How does a protein grip a surface crowded with carboxylates? Acidic side chains are comfortable in water, and a binder that covers them has to compensate for the water it displaces. That was the problem at this site on a GST C-terminal domain-containing protein from Cyanobacteriota, where acidic residues lay among nonpolar ones across helices and loops.

The target sequence was: MSGVYEILAKIKAKPGMYLGRPSVSDLFMFLVGYECSRSELGIENTEEEEDFYGEFQPWLQKNLGIKTVSSWSKMIMLYCHDEKAGFEKFFSLLDEFKQRNQDLIGNEVNNTSEAVSIGLKH

The binder, a nanobody, started as: QLQLVESGGGLVQAGGSMRLSCAASGTGFNYVVGWHRQAPGKQRELVAKIDGKRIDYDDSVKGRFTISRDNTKNTVYLQMNSLKVEDTAVYYCAARLPTMGDYEYWGQGTQVTVSS

Predicted structure:
């Protein structure tokens, strides 16, 4: 079963094949087209896809301290000198995004993770 | 192309209830659907949205309004309870794909008037 993270992994590995170059702006437009095509074909998003599509943009805004409504590709380009650097930064940020729920859950309960780390120090 | 038609608006006394419907026709899956409203002389504002299982409300309507979706009828509802005069506005449903920042498809709107 193919999903958004599978296609992202393929693009990361071979950006020339899918985008013509490693470019965060071209990646964003590829994903818009991918999303539109799946919508028109009646392919329902998975929970994982809904999480990415719905939460990555707001998470990035909070993570970068940006209040603009620009797309995540434009927000990333604010901090990168060219499209290739932006492409690489997107995948770095994607890895951080995928880890966010583990960190947030771990921090809800009175620094329980910190207390466990101290207890394992023997 | 997706087309949206709102219905269910009208006149209601303060404290009353009303249910708006947004019927979608045409093609497309996975749309985020938002109810927006525009009171006279004010900017259009998002009131509630539904994105798969994710639901968000504006603070001014939390606890009073409920958004829901019936996929078999391709319809999104806005149940409005405990209505206030301040809720008087034209209500629009709108749809976008999740990655798009702006809503692409808009209904023509339905008037909701709350009288004291």

Residues are numbered sequentially along each chain, without an antibody numbering scheme. All structures and effects on binding were computed, and none has been checked by experiment.

At the start, the binder's CDR1 loop lay along target residues S39 to N45, CDR2 faced the acidic stretch from E47 to E55, and CDR3 rested against F28, V32, E35, C36 and Y53. Each mutant was made from the best design so far and compared with it.

## Mutant 1: R54H

R54H, in CDR2, was predicted to be very harmful. The arginine had formed salt bridges with target D51 and E55, whereas the mutant could not be placed reliably on the target. Histidine is shorter and mostly uncharged, so it would be unlikely to keep those bridges, although their loss alone need not explain so large an effect.

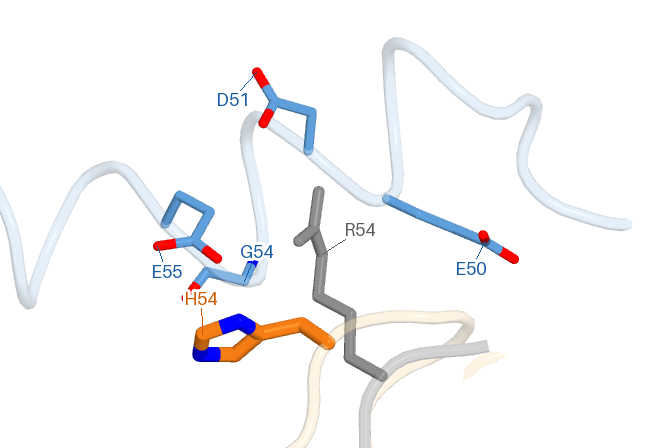
R54H beside target E50, D51, G54 and E55, with the old side chain in gray, the new one in orange and target residues in blue. Dashes in these pictures mark polar contacts in a single prediction; a bond that most other predictions lack is treated as absent in the text.

## Mutant 2: P98N/T99V

The CDR3 pair P98N/T99V was predicted to be strongly deleterious. Binder P98 had rested against target E35 and Y53, while T99 had touched F28 and V32 and hydrogen-bonded to E35. No dependable binding mode emerged afterward. The pair removed both a ring that restrains the backbone and a hydroxyl, and their effects could not be separated.

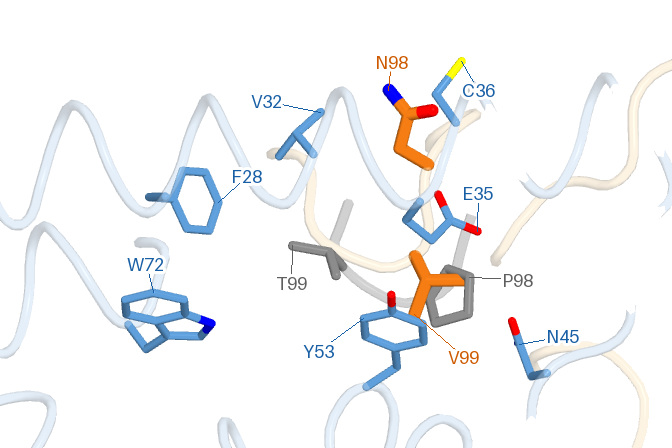
P98N/T99V with target F28, V32, E35 and Y53.

## Mutant 3: G52N

With G52N in CDR2, the modelled interface deteriorated. Glycine had only grazed target E50, while asparagine lay against it and formed a hydrogen bond. Those added contacts did not explain the result. Perhaps the loop needed glycine's backbone freedom, or covering the carboxylate cost more than the bond repaid.

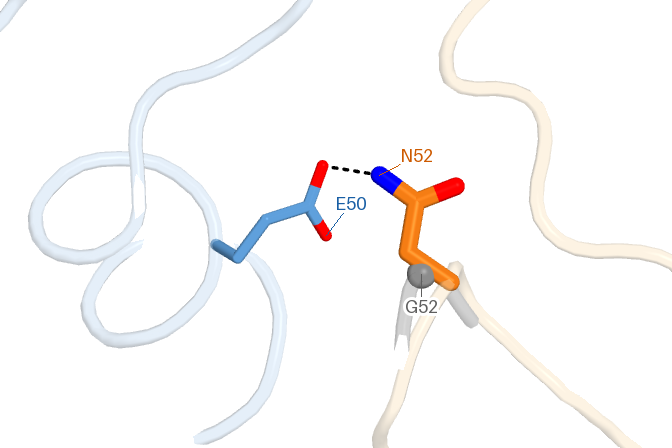
G52N next to target E50.

## Mutant 4: F29I

F29I, in CDR1, was predicted to be helpful and was carried forward. Like phenylalanine, isoleucine sat against target S39 and G42, and it also reached E44. A backbone-to-backbone hydrogen bond with S39 disappeared, as did the bond from binder T27 to target E40. The compact, branched side chain may have fitted this target loop well enough to outweigh both losses.

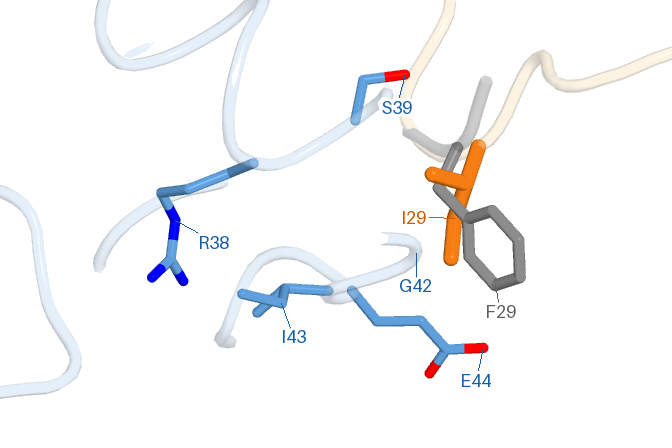
F29I among target S39, G42, I43 and E44.

## Mutant 5: I29W/Y31D

The modelled interface deteriorated sharply with I29W/Y31D in CDR1. Binder I29 had contacted target S39, G42 and E44, and Y31 had brushed S39, but the mutant had no trustworthy placement. Tryptophan may have been too bulky, or aspartate may have been repelled by the acidic surface.

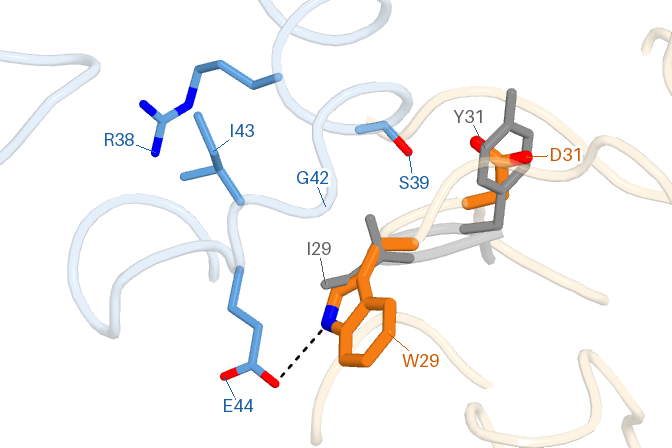
I29W/Y31D near target R38, S39, G42 and E44.

## Mutant 6: D51G/R54P

In CDR2, D51G/R54P was predicted to be neutral and was not retained. Binder position 51 exchanged a faint contact with target G54 for one with E50. Proline made no lasting contact, giving up arginine's salt bridges to target D51 and E55 and its hydrogen bond to the E50 backbone.

So those bridges were dispensable in this setting. Removing a negative charge from the binder may have compensated, as may a new hydrogen bond from the binder's G52 backbone to target E50.

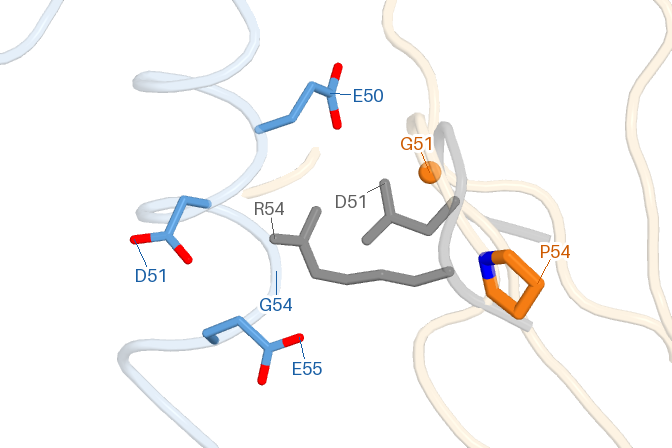
D51G/R54P opposite target E50, D51, G54 and E55.

## Mutant 7: I29F/L97F

I29F/L97F was predicted to be highly deleterious. Binder I29 had lain along target S39, G42 and E44, and L97 in CDR3 against E35 and C36; the mutant gave no reliable complex. Phenylalanine at 29 had been compatible with an interface in the starting design, so suspicion fell on a ring at 97 crowding the target helix, though that mutation was not tried alone.

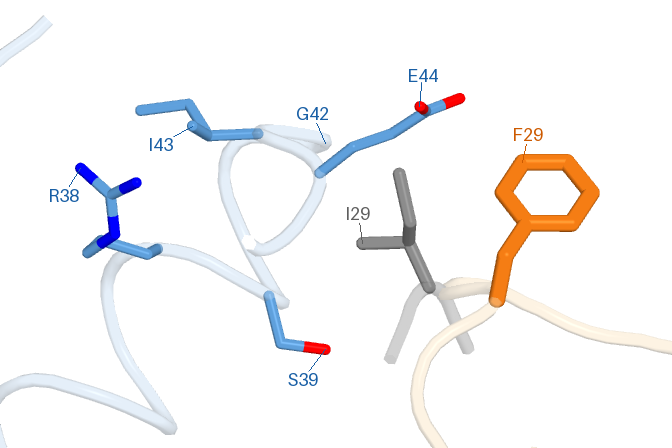
I29F with target S39, G42, I43 and E44.

## Mutant 8: T99K

T99K, in CDR3, was predicted to be severely harmful. Threonine had touched target F28 and V32 while hydrogen-bonding to E35, and with lysine the binder found no convincing position. An acidic neighbor might seem to invite a positive charge, but this spot was partly nonpolar, and burying a charge there was probably costly.

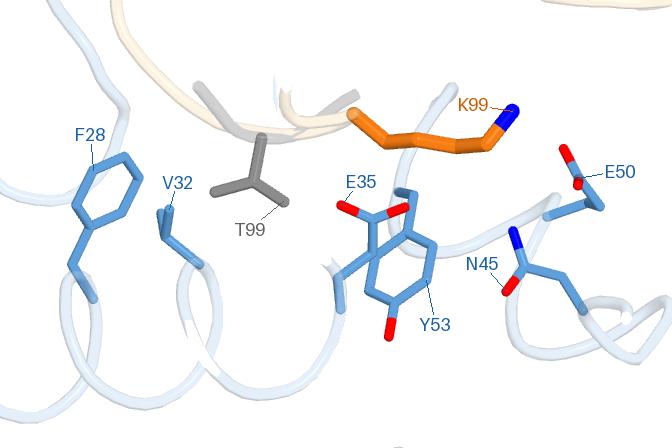
T99K among target F28, V32, E35 and Y53.

## Mutant 9: G101I

With G101I in CDR3, the modelled interface improved, and this became the best design so far. Glycine had made no persistent contact, whereas isoleucine reached target Q57, V69 and S71. Covering that additional surface with a nonpolar side chain plausibly supplied the gain. In CDR1, the hydrogen bond from T27 to target E40 and the backbone pairing of I29 with target S39 also returned, and I29 now touched target I43.

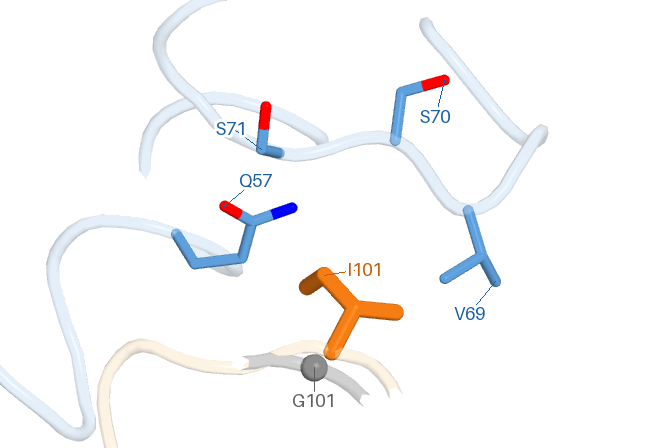
G101I beside target Q57, V69, S70 and S71.

## Mutant 10: D51F/R54K

The CDR2 pair D51F/R54K was predicted to be beneficial, and both mutations were kept. Binder D51 had scarcely met target G54, but phenylalanine lay across E50, Y53 and G54. Lysine preserved what arginine had been doing by then, contacting target G54 and forming a salt bridge with E55.

The contacts suggested a gain from replacing a carboxylate near other acids with a ring that could pack, but neither mutation was tested separately.

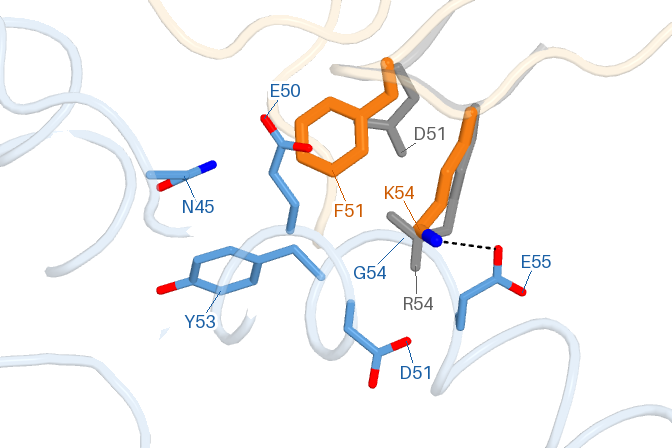
D51F/R54K facing target E50, Y53, G54 and E55.

## Mutant 11: G28K

G28K, in CDR1, was predicted to be harmless but brought no advantage, so glycine stayed. Where glycine had skimmed target S39 and E40, lysine formed a salt bridge with E40. Such pairs often yield little, because both charges shed some water and the long side chain loses freedom.

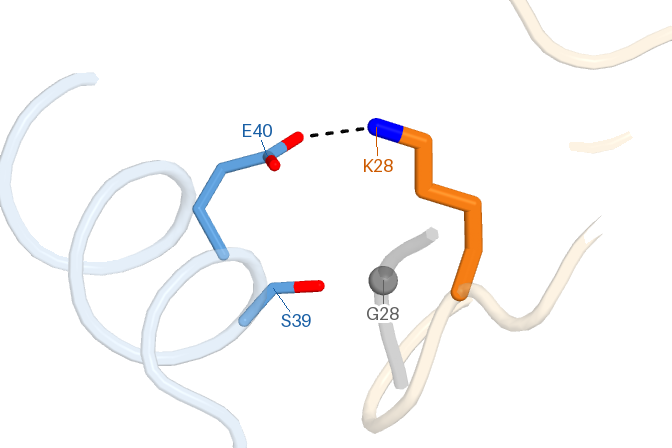
G28K near target S39 and E40.

## Mutant 12: T99L

T99L, in CDR3, was predicted to be neutral and was not adopted. Leucine lost threonine's side-chain hydrogen bond to target E35 but kept the backbone one, and its packing spread beyond F28 and V32 to L31, E35, Y53 and W72. Broader nonpolar contact apparently balanced the lost bond, so the hydroxyl was replaceable.

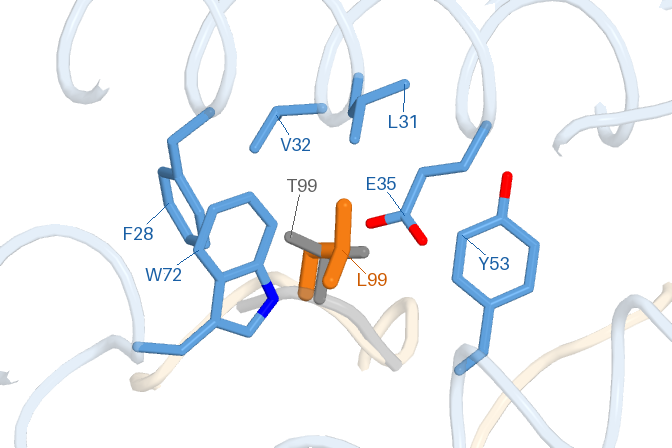
T99L among target F28, L31, V32, E35, Y53 and W72.

## Mutant 13: F51R

The modelled interface deteriorated with F51R in CDR2. Arginine formed salt bridges with target E50 and E55 and a hydrogen bond to the E50 backbone, but gave up the ring's packing against E50 and Y53. Elsewhere, some contacts appeared while others vanished, including those of binder P98 with target E35 and binder T99 with target V32. Even among acids, aromatic packing seemed to be worth more here than complementary charge.

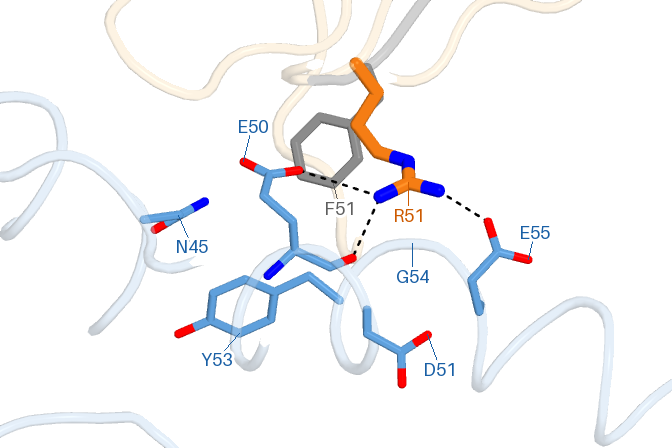
F51R opposite target E50, Y53, G54 and E55.

## Mutant 14: N30Y/I101L

N30Y/I101L was predicted to be very harmful. In CDR1, asparagine had hydrogen-bonded to the backbone of target I43 and N45; tyrosine merely leaned on G42 and E44. Neighboring binder I29 lost contacts with target S39 and G42, although binder T27 and Y31 gained some. In CDR3, leucine still touched target V69 and S70, trading S71 for Q57. The disruption of CDR1 looked the likelier cause, though the pairing left that unproven.

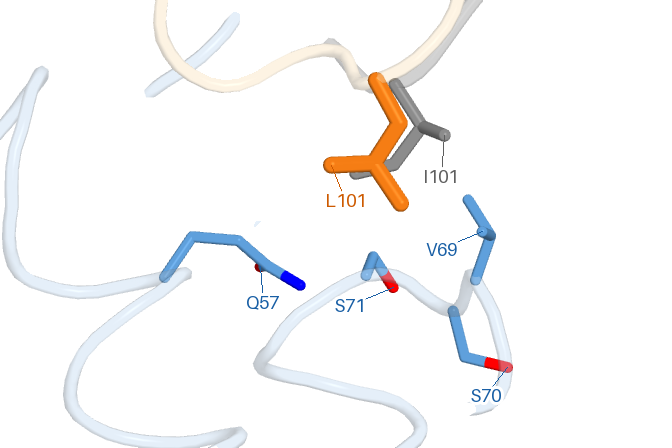
I101L with target Q57, V69, S70 and S71.

## Mutant 15: G52R/L97I

With G52R/L97I, the modelled interface deteriorated greatly. Arginine in CDR2 turned a glancing contact with target E50 into a salt bridge. In CDR3, isoleucine kept target C36 but exchanged E35 for V32, and binder P98 also lost its hold on E35. Branching nearer the backbone may have displaced CDR3, or position 52 may again have suffered from losing glycine.

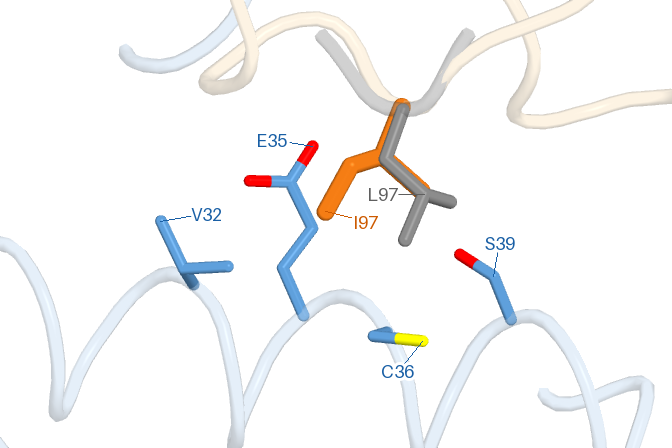
L97I beside target V32, E35, C36 and S39.

## Mutant 16: I101V

I101V, in CDR3, was predicted to be neutral, and isoleucine remained. Valine, one carbon smaller, held on to target V69 and S71 and lost S70. A smaller branched side chain seemed sufficient for this patch.

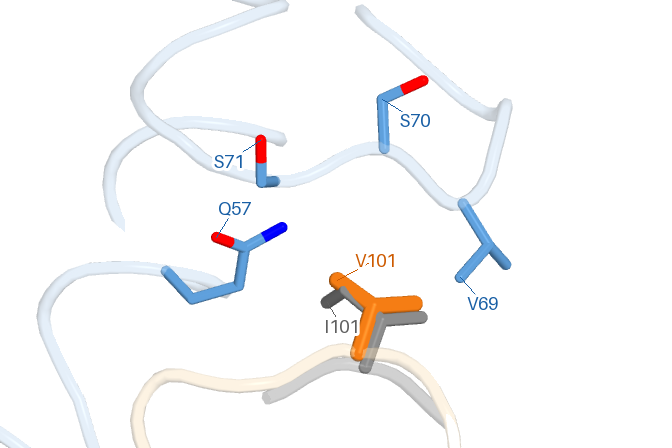
I101V near target Q57, V69, S70 and S71.

## Mutant 17: I29L

I29L, in CDR1, was predicted to be deleterious. Leucine retained target G42, I43 and E44 and one hydrogen bond to S39, but lost both the packing against S39 and the backbone pairing with it. Since these side chains are isomers, the position of the branch probably determined the fit.

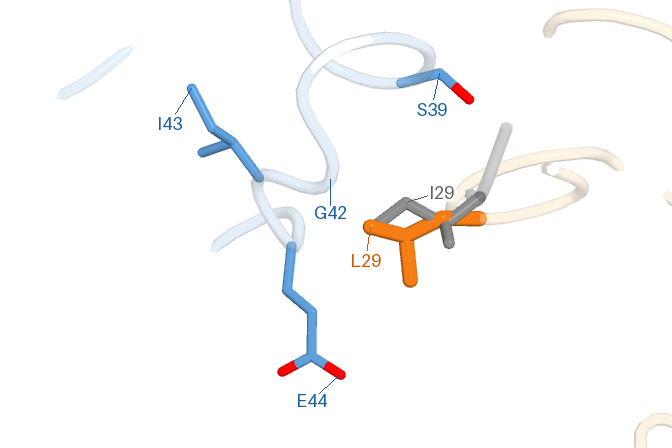
I29L among target S39, G42, I43 and E44.

## Mutant 18: M100Y

M100Y, in CDR3, was predicted to be harmful. Methionine had touched target V32; tyrosine added F28, while binder T27 and Y31 gained packing against target E40 and S39, respectively. These contacts did not account for the decline, though flexible methionine may have been easier to accommodate than a rigid ring.

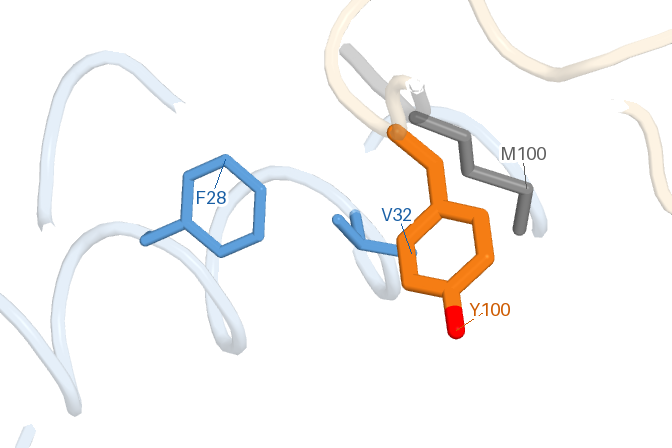
M100Y next to target F28 and V32.

## What the predictions favored

The best design overall was mutant 10, carrying F29I/D51F/R54K/G101I. Its interface was modelled with confidence and was predicted to be far better than the starting one.

Its sequence was: QLQLVESGGGLVQAGGSMRLSCAASGTGINYVVGWHRQAPGKQRELVAKIFGKKIDYDDSVKGRFTISRDNTKNTVYLQMNSLKVEDTAVYYCAARLPTMIDYEYWGQGTQVTVSS

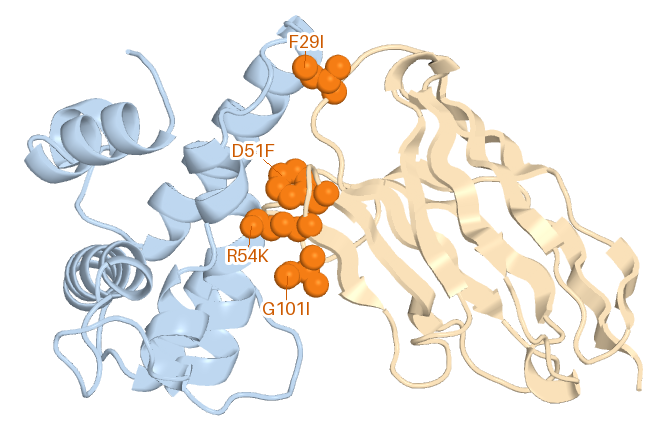
The whole final complex, with the target in pale blue, the binder in pale orange and side chains that differ from the start as orange spheres.

In CDR1, the predictions favored a close fit to the target's backbone: isoleucine at 29 along target S39 to E44, and asparagine at 30 bonding to I43 and N45, with binder T27 reaching target E40.

In CDR2, they favored phenylalanine at 51 against target E50, Y53 and G54, followed by glycine at 52. Binder K53 and K54 paired with target E47 and E55, although the charge at 54 could be given up when the binder's acid at 51 went too.

In CDR3, they favored keeping L97, P98 and M100 against the target's helical surface, with uncharged threonine or leucine at 99 and its backbone bonded to target E35. Isoleucine or valine at 101 extended the interface to target V69 and S71.

The predictions argued against leucine or phenylalanine at binder position 29, arginine at 51, asparagine at 52, histidine at 54, lysine at 99 and tyrosine at 100. Aromatic rings at 30 and 97 were suspect too, though seen only in paired mutations. Acidic as this target was, no mutant that added a salt bridge came out ahead. The predictions favored well-fitted nonpolar side chains among the acids, with the hydrogen bonds to the target's backbone in place.